The target is a bacterial RNA polymerase-associated protein, possibly a single domain of it. The site combines a helical surface with an exposed β-strand, and the starting design, a 77-residue minibinder, lays one of its own strands alongside that strand.

Target sequence: MKPLTASLTRLTVTPAAKLVNAVQQDVHAILQLGEAQIEKSARALIDAARNEADEKLSAELSRLEALRAVNPNIRDDELTAIESNRQQVMESLDQAGWRLDALRLIVVTHQ

Starting binder: MRLTFEIVEAAAEVDEERLTARLTRVTRLPIDDGTELLVVSRYVLKVDVDDDNPEEREFARRVLRAAADVMESLARQ

Modelled complex:
Amino acid sequence: MKPLTASLTRLTVTPAAKLVNAVQQDVHAILQLGEAQIEKSARALIDAARNEADEKLSAELSRLEALRAVNPNIRDDELTAIESNRQQVMESLDQAGWRLDALRLIVVTHQ
Amino acid sequence: MRLTFEIVEAAAEVDEERLTARLTRVTRLPIDDGTELLVVSRYVLKVDVDDDNPEEREFARRVLRAAADVMESLARQ
């Protein structure tokens, strides 16, 4: 069994492969846990935003429909435009999501 | 038998012109006495909207800000 001081001298040449192997396994574990947490939170946030948009735009559509009942100047194409906008917003939010964009590993040593 | 790492920094940035949010997370992993690994990961959220629709853009911007704030908070645990 070699002393720690002797190991440090040899680490600059030989133990790089051991360090890469140990780091790779732990990094994968960190990324797997992080991705699961991010995916769960991102889905929850996107679902919440989708529900908020649907509630707001549906309320606006309902308000305009009620006004049309007493104001014939409100046209069918105005109602259609609001519904089309609602569907477009919902589709954009359905396609949104978080993804891993970059990964950097920094080795920090202290004397 | 527990993993011995710690999330030490998290930051979110919003680019309102590009309608993107970025979450940067720094995790500290001790390797041995005097040596540690910093794992810096970045996640991106982008919402694609019609540039000619100002209501859609405003809603997407508010969504991006809320998502970034929540993700930063969750990342710090």

All structures and binding outcomes here are computational estimates, and none has been measured. Each mutant is compared with the template, the best design up to that point. Mutated residues are always the binder's, and the partners they contact are the target's.

## Mutant 1: T35V and L45M

Both positions lie on the binder's pairing strand. Thr35 grazes Val107, Val108 and Thr109, while Leu45 rests on Ala96, Gly97 and Trp98. The modeled complex suggests that these mutations leave binding about the same, so the template stays. Val35 settles against Thr109, but Met45 keeps only Trp98, which may amount to an even trade.

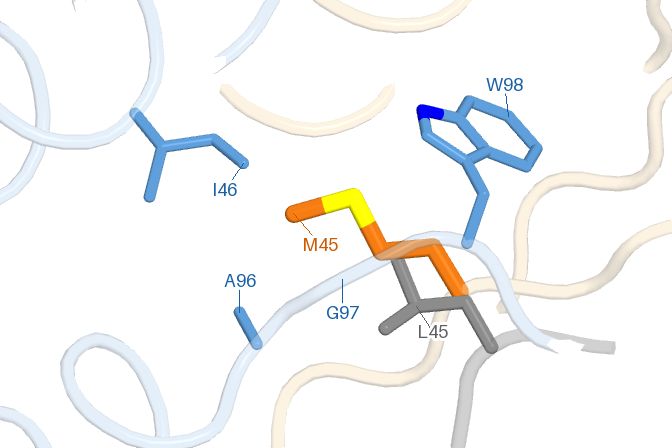
L45M beside target Ala96, Gly97 and Trp98, with the old side chain gray, the new one orange and target residues blue. These views use one predicted model apiece and draw its polar contacts as dashes; the description keeps to bonds found in a majority of the models.

## Mutant 2: K46L and L74T

Lys46, on the pairing strand, brushes Ala96 and Gly97, and Leu74, on the binder's helix, brushes Ser41. Together the mutations are predicted to be neutral, and neither is kept. Leu46 forms a backbone hydrogen bond with Gly97, and Thr74 only skims Gln37. Both side chains seem too peripheral to matter much.

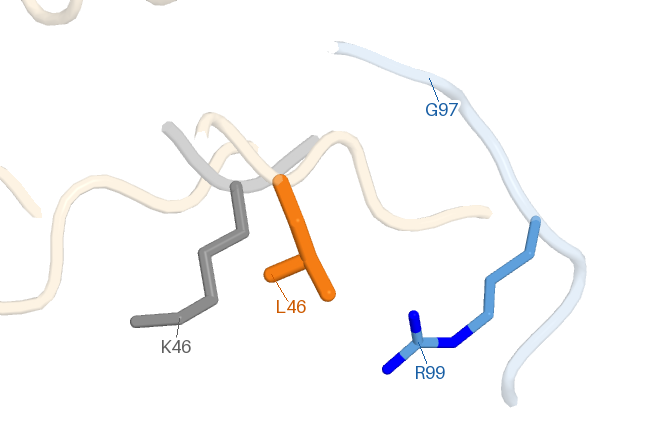
K46L near target Gly97 and Arg99.

## Mutant 3: L38F and Y43W

Leu38 pairs its backbone with Ile106 and leans on Val108. Further along the strand, Tyr43 sits among Ile38, Trp98, Arg99 and Leu100. For this mutant, the computed interface binds no differently, and the template stands. Phe38 repeats the leucine's contacts. Trp43 also reaches Gly34 and Glu35, but binder residues 36 and 37 lose some packing, perhaps offsetting that.

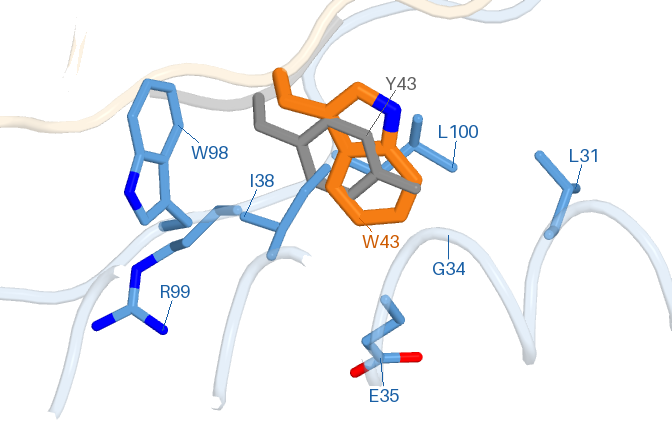
Y43W among target Gly34, Glu35, Ile38, Trp98 and Leu100.

## Mutant 4: E36D and D50N

Glu36 meets Val108 through both backbone pairing and packing, while Asp50, in a loop, hardly reaches Gln88. The predicted outcome is a wash, so neither carries forward. The shorter Asp36 keeps the backbone bond and swaps its packing for a hydrogen bond to His110. Asn50 remains marginal.

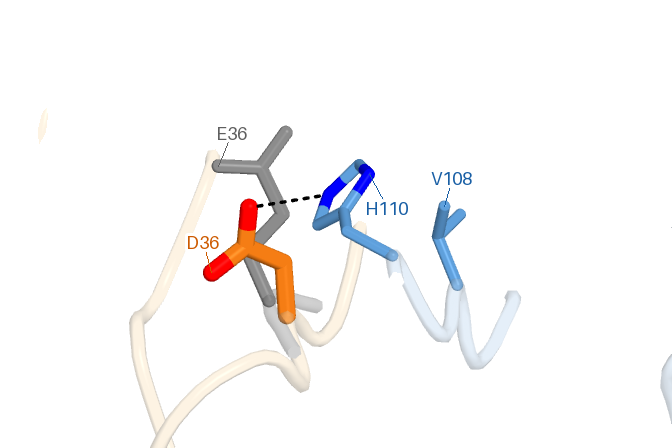
E36D beside target Val108 and His110.

## Mutant 5: Y43W and V44I

Tyr43 lies against Ile38 and residues 98 to 100, and Val44 pairs with the Arg99 backbone and touches Asp101. This mutant is expected to bind about as tightly as the template, which is retained. Trp43 again extends to Gly34 and Glu35, and Ile44 adds packing on Arg99. Extra bulk here apparently buys little.

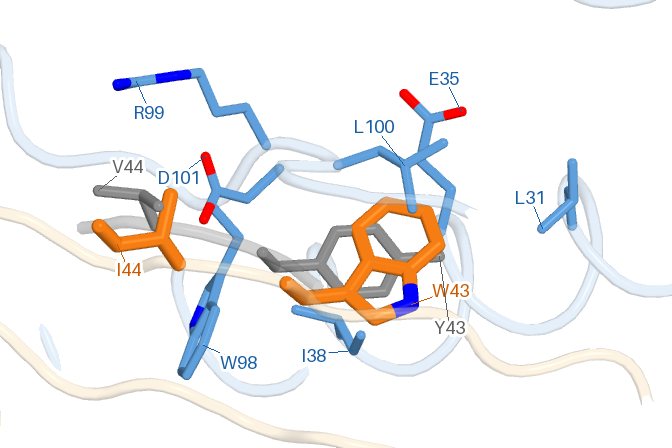
Y43W and V44I with target Glu35, Ile38, Trp98, Arg99 and Asp101.

## Mutant 6: Y43F and D48P

Tyr43 occupies the hydrophobic patch around Ile38 and Leu100, and Asp48 hydrogen-bonds to Ser92 through its backbone. The model suggests that the pair tightens binding, and this becomes the template. Phe43 stays in the patch, trading Arg99 for Glu35. Pro48 keeps the Ser92 bond and packs on Gln95, while binder Lys46 now pairs with Gly97. Removing a hydroxyl from greasy surroundings or stiffening the strand's end could each help, but the two effects cannot be separated.

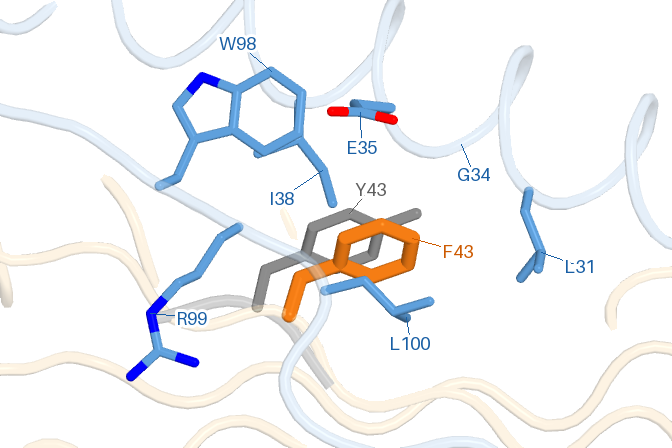
Y43F amid target Glu35, Ile38, Trp98 and Leu100.

## Mutant 7: R25Y and L45F

Arg25, on the binder's second strand, hydrogen-bonds to Gln37, and Leu45 now touches Gly97 and Trp98. These mutations are a predicted improvement, and both enter the template. Tyr25 retains the Gln37 bond and packs on Gly34, while Phe45 adds Ile46 and Ala96. Either ring may help by covering more of the target.

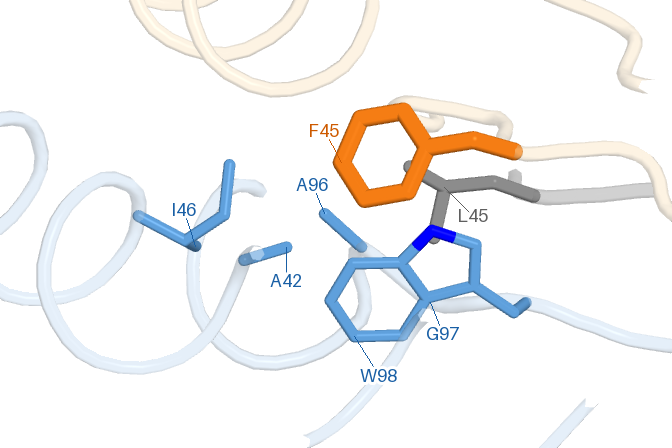
L45F near target Ile46, Ala96, Gly97 and Trp98.

## Mutant 8: V39Q and D51K

Val39 points from the pairing strand into Val27, Ile30 and Leu105, whereas loop residue Asp51 has no steady partner. The modeled interface binds far worse, and the mutant is dropped. Gln39 loses Val27 and picks up Leu103, Lys51 finds no partner, and binder Tyr25 lets go of Gly34 and Gln37. A polar amide among hydrocarbon side chains is the likelier cause, though the charge reversal may contribute.

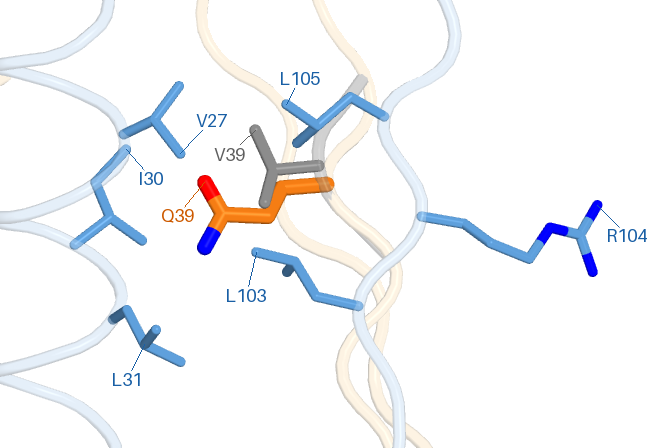
V39Q among target Val27, Ile30, Leu103 and Leu105.

## Mutant 9: L38Y and R42Y

Leu38 pairs with Ile106 and packs on Val108. Arg42 pairs with Asp101 and Ala102 and forms a salt bridge to Asp101. The computed outcome is a large loss, so the template holds. Tyr38 reproduces the old contacts, while Tyr42 keeps the backbone bonds and leans on Arg104 but cannot make the salt bridge. Since a ring at 38 was tolerated earlier, suspicion falls mainly on position 42.

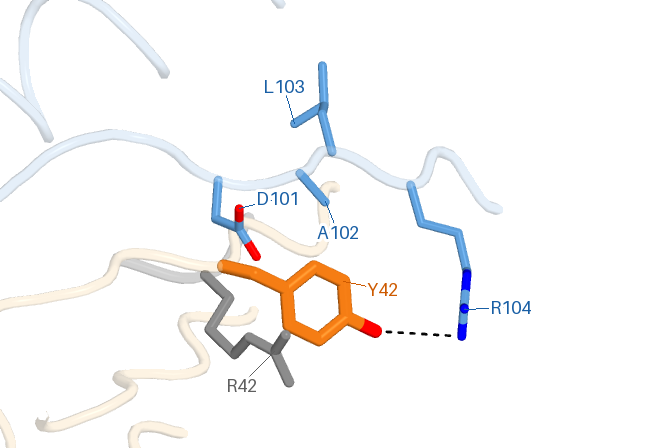
R42Y beside target Asp101, Ala102 and Arg104.

## Mutant 10: F45Q and D51N

Phe45 covers Ile46, Ala96, Gly97 and Trp98, and Asp51 still lacks a stable contact. This mutant is predicted to bind less tightly than the template and is set aside. Gln45 hydrogen-bonds to the Ala96 backbone but gives up Ile46 and Gly97, and Asn51 bonds to Asn85. The new polar contacts probably fail to repay the lost hydrophobic packing.

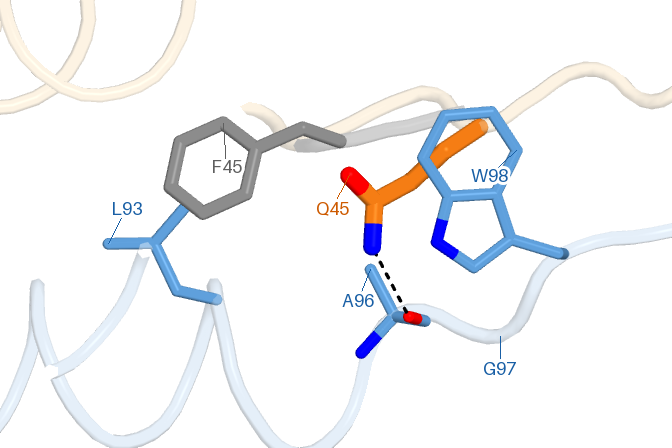
F45Q near target Ala96, Gly97 and Trp98, with the old binder laid onto the new pose.

## Mutant 11: L3Y and F45I

Leu3, near the binder's N-terminus, touches Asp26, and Phe45 lies on Ile46 and residues 96 to 98. The modeled complex points to tighter binding, making this the new template. Tyr3 hydrogen-bonds to Asp26 and packs on Ile30 and Leu33. Ile45 faces the target's helix instead, meeting Ile38, Ala42 and Leu45. Either a better-anchored terminus or the branched side chain's fit could explain the gain.

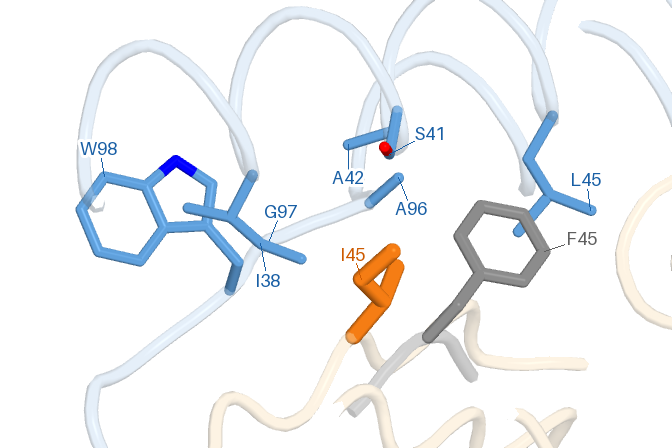
F45I with target Ile38, Ala42, Leu45 and Trp98.

## Mutant 12: E36V and F43W

Glu36 pairs with the Val108 backbone, and Phe43 nestles among Gly34, Glu35, Ile38, Trp98 and Leu100. The mutations are a predicted setback and are not adopted. Val36 preserves the pairing. Trp43 gains Leu31 and Arg99 but leaves Gly34 and Trp98, and binder Tyr3 and Phe5 lose some packing. The larger ring may fit this template less well.

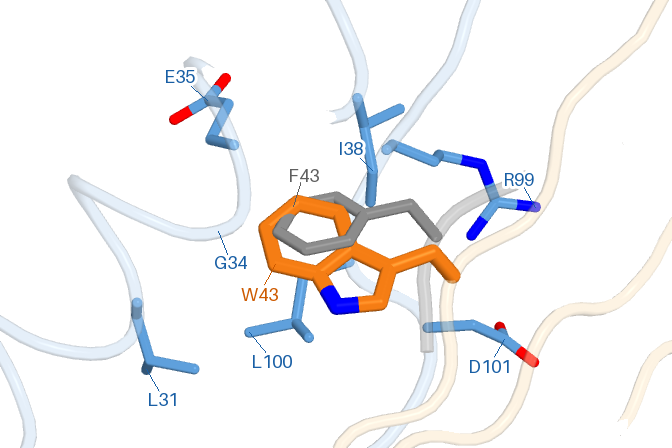
F43W among target Leu31, Glu35, Ile38, Arg99 and Leu100.

## Mutant 13: F43M and E56N

Phe43 bridges the target's helix and strand, while Glu56, on the binder's helix, lies against Ser84, Asn85 and Gln88. The interface is computed to bind much worse, leaving the template in place. Met43 holds only Ile38 and Trp98, Asn56 holds only Asn85, and binder Ile45 also loses packing. Both substitutions thin the interface, so either could be responsible.

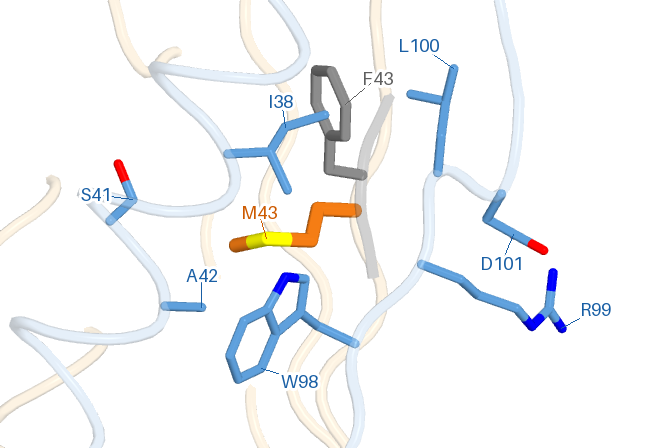
F43M near target Ile38, Trp98 and Leu100.

## Mutant 14: E56M and V63L

On the binder's helix, Glu56 contacts Ser84, Asn85 and Gln88, and Val63 fits among Ala49, Glu52, Ala53 and Val89. The predicted result is a heavy loss, and neither is kept. Met56 moves to Gln88, Val89 and Ser92, and Leu63 to the target's Leu45 and Ile46. This wholesale change of partners suggests a displaced helix, possibly because leucine is too large for the valine's spot.

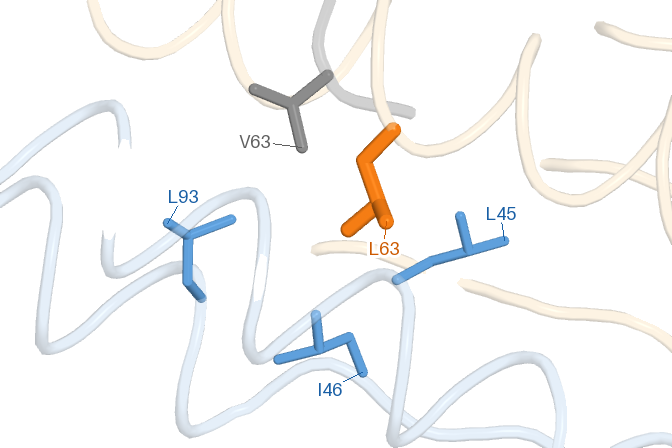
V63L near target Leu45, Ile46 and Leu93, with the old binder laid onto the new pose.

## Mutant 15: R42S and F43W

Arg42 makes the salt bridge to Asp101, and its neighbor Phe43 fills the patch by Ile38 and Trp98. This mutant is expected to bind more weakly, so the template continues. Ser42 keeps the backbone bonds without the bridge, and Trp43 again trades Gly34 and Trp98 for Leu31 and Arg99. Binder Arg22 takes up a salt bridge to Asp101, which apparently does not make up for these changes.

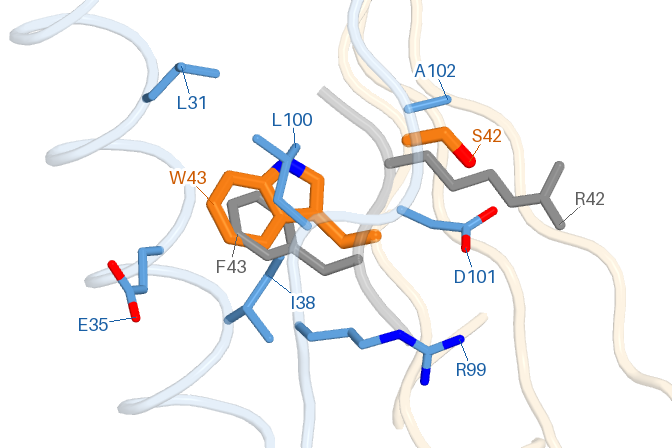
R42S and F43W with target Leu31, Ile38, Leu100, Asp101 and Ala102.

## Mutant 16: T27Y and F43W

Thr27, on the second strand, rests on Ile30, and Phe43 spans from Gly34 to Trp98 and Leu100. The model suggests that the pair loosens binding, and it is discarded. Tyr27 gains no new partner, Trp43 again loses Gly34 and Trp98, and binder Tyr3 detaches from Asp26, Ile30 and Leu33. F43W has now accompanied predicted losses with different companions, which implicates it without isolating it.

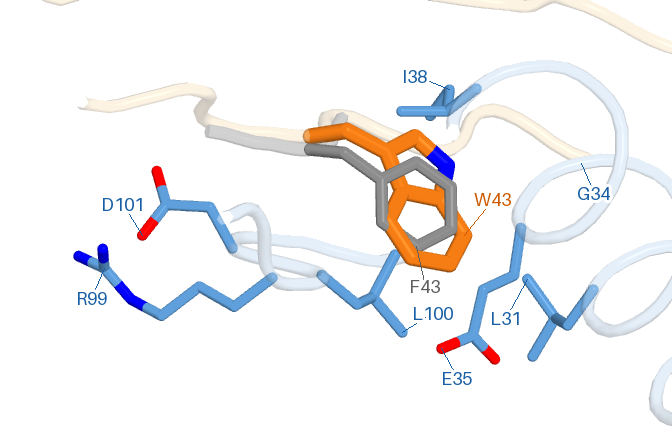
F43W beside target Glu35, Ile38, Arg99 and Leu100.

## Mutant 17: I7L and R42S

Ile7, on the first strand, has no steady target contact, while Arg42 bridges to Asp101 and packs on Ala102. The mutations are a predicted setback, and the template is unchanged. Leu7 stays clear of the target, and Ser42 retains only the backbone bonds. The missing salt bridge is the likeliest reason, although I7L could act through the binder's fold.

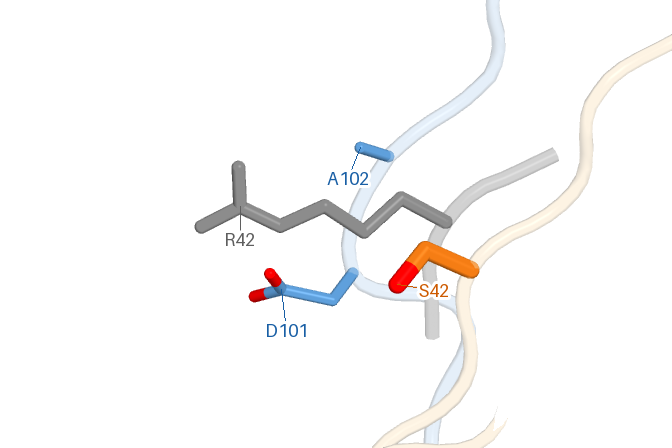
R42S beside target Asp101 and Ala102.

## What the target wants

The best design is mutant 11, which carries L3Y, R25Y, Y43F, L45I and D48P. Its interface is confidently modeled, and it is predicted to bind far better than the start.

Final binder: MRYTFEIVEAAAEVDEERLTARLTYVTRLPIDDGTELLVVSRFVIKVPVDDDNPEEREFARRVLRAAADVMESLARQ

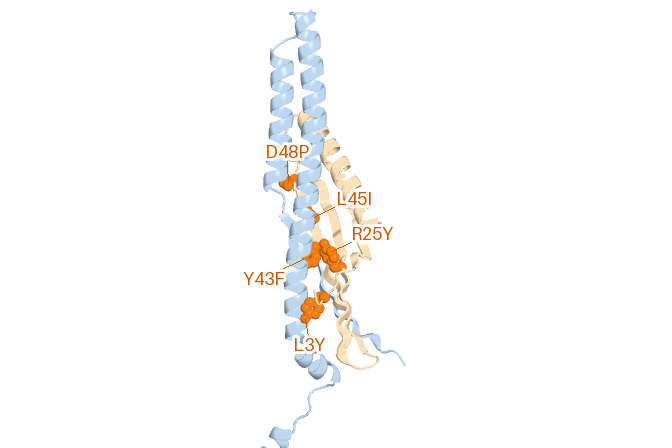
The final complex, with the target pale blue, the binder pale orange and side chains that differ from the start as orange spheres.

The predictions favor a binder strand, residues 34 to 46, paired along the target's backbone from His110 to Gly97. On that strand they favor valine at 39 against Ile30 and Leu105, arginine at 42 opposite Asp101, phenylalanine at 43 between Ile38 and Leu100, and a hydrophobic residue at 45, with isoleucine in the best design. Proline suits position 48. Positions 35, 38 and 44 appear more forgiving.

Around the strand, the favored design sets Tyr3 against Asp26, Ile30 and Leu33, and Tyr25 against Gln37 and Ser41. Its helix keeps Glu56 near Asn85 and Gln88, and a compact Val63 by Ala49 and Ala53.

The predictions argue against glutamine at 39 or 45, giving up Arg42, replacing Phe43 with tryptophan or methionine, and the substitutions tried at 56 and 63. Because every mutation came paired with another, each of these preferences is an inference.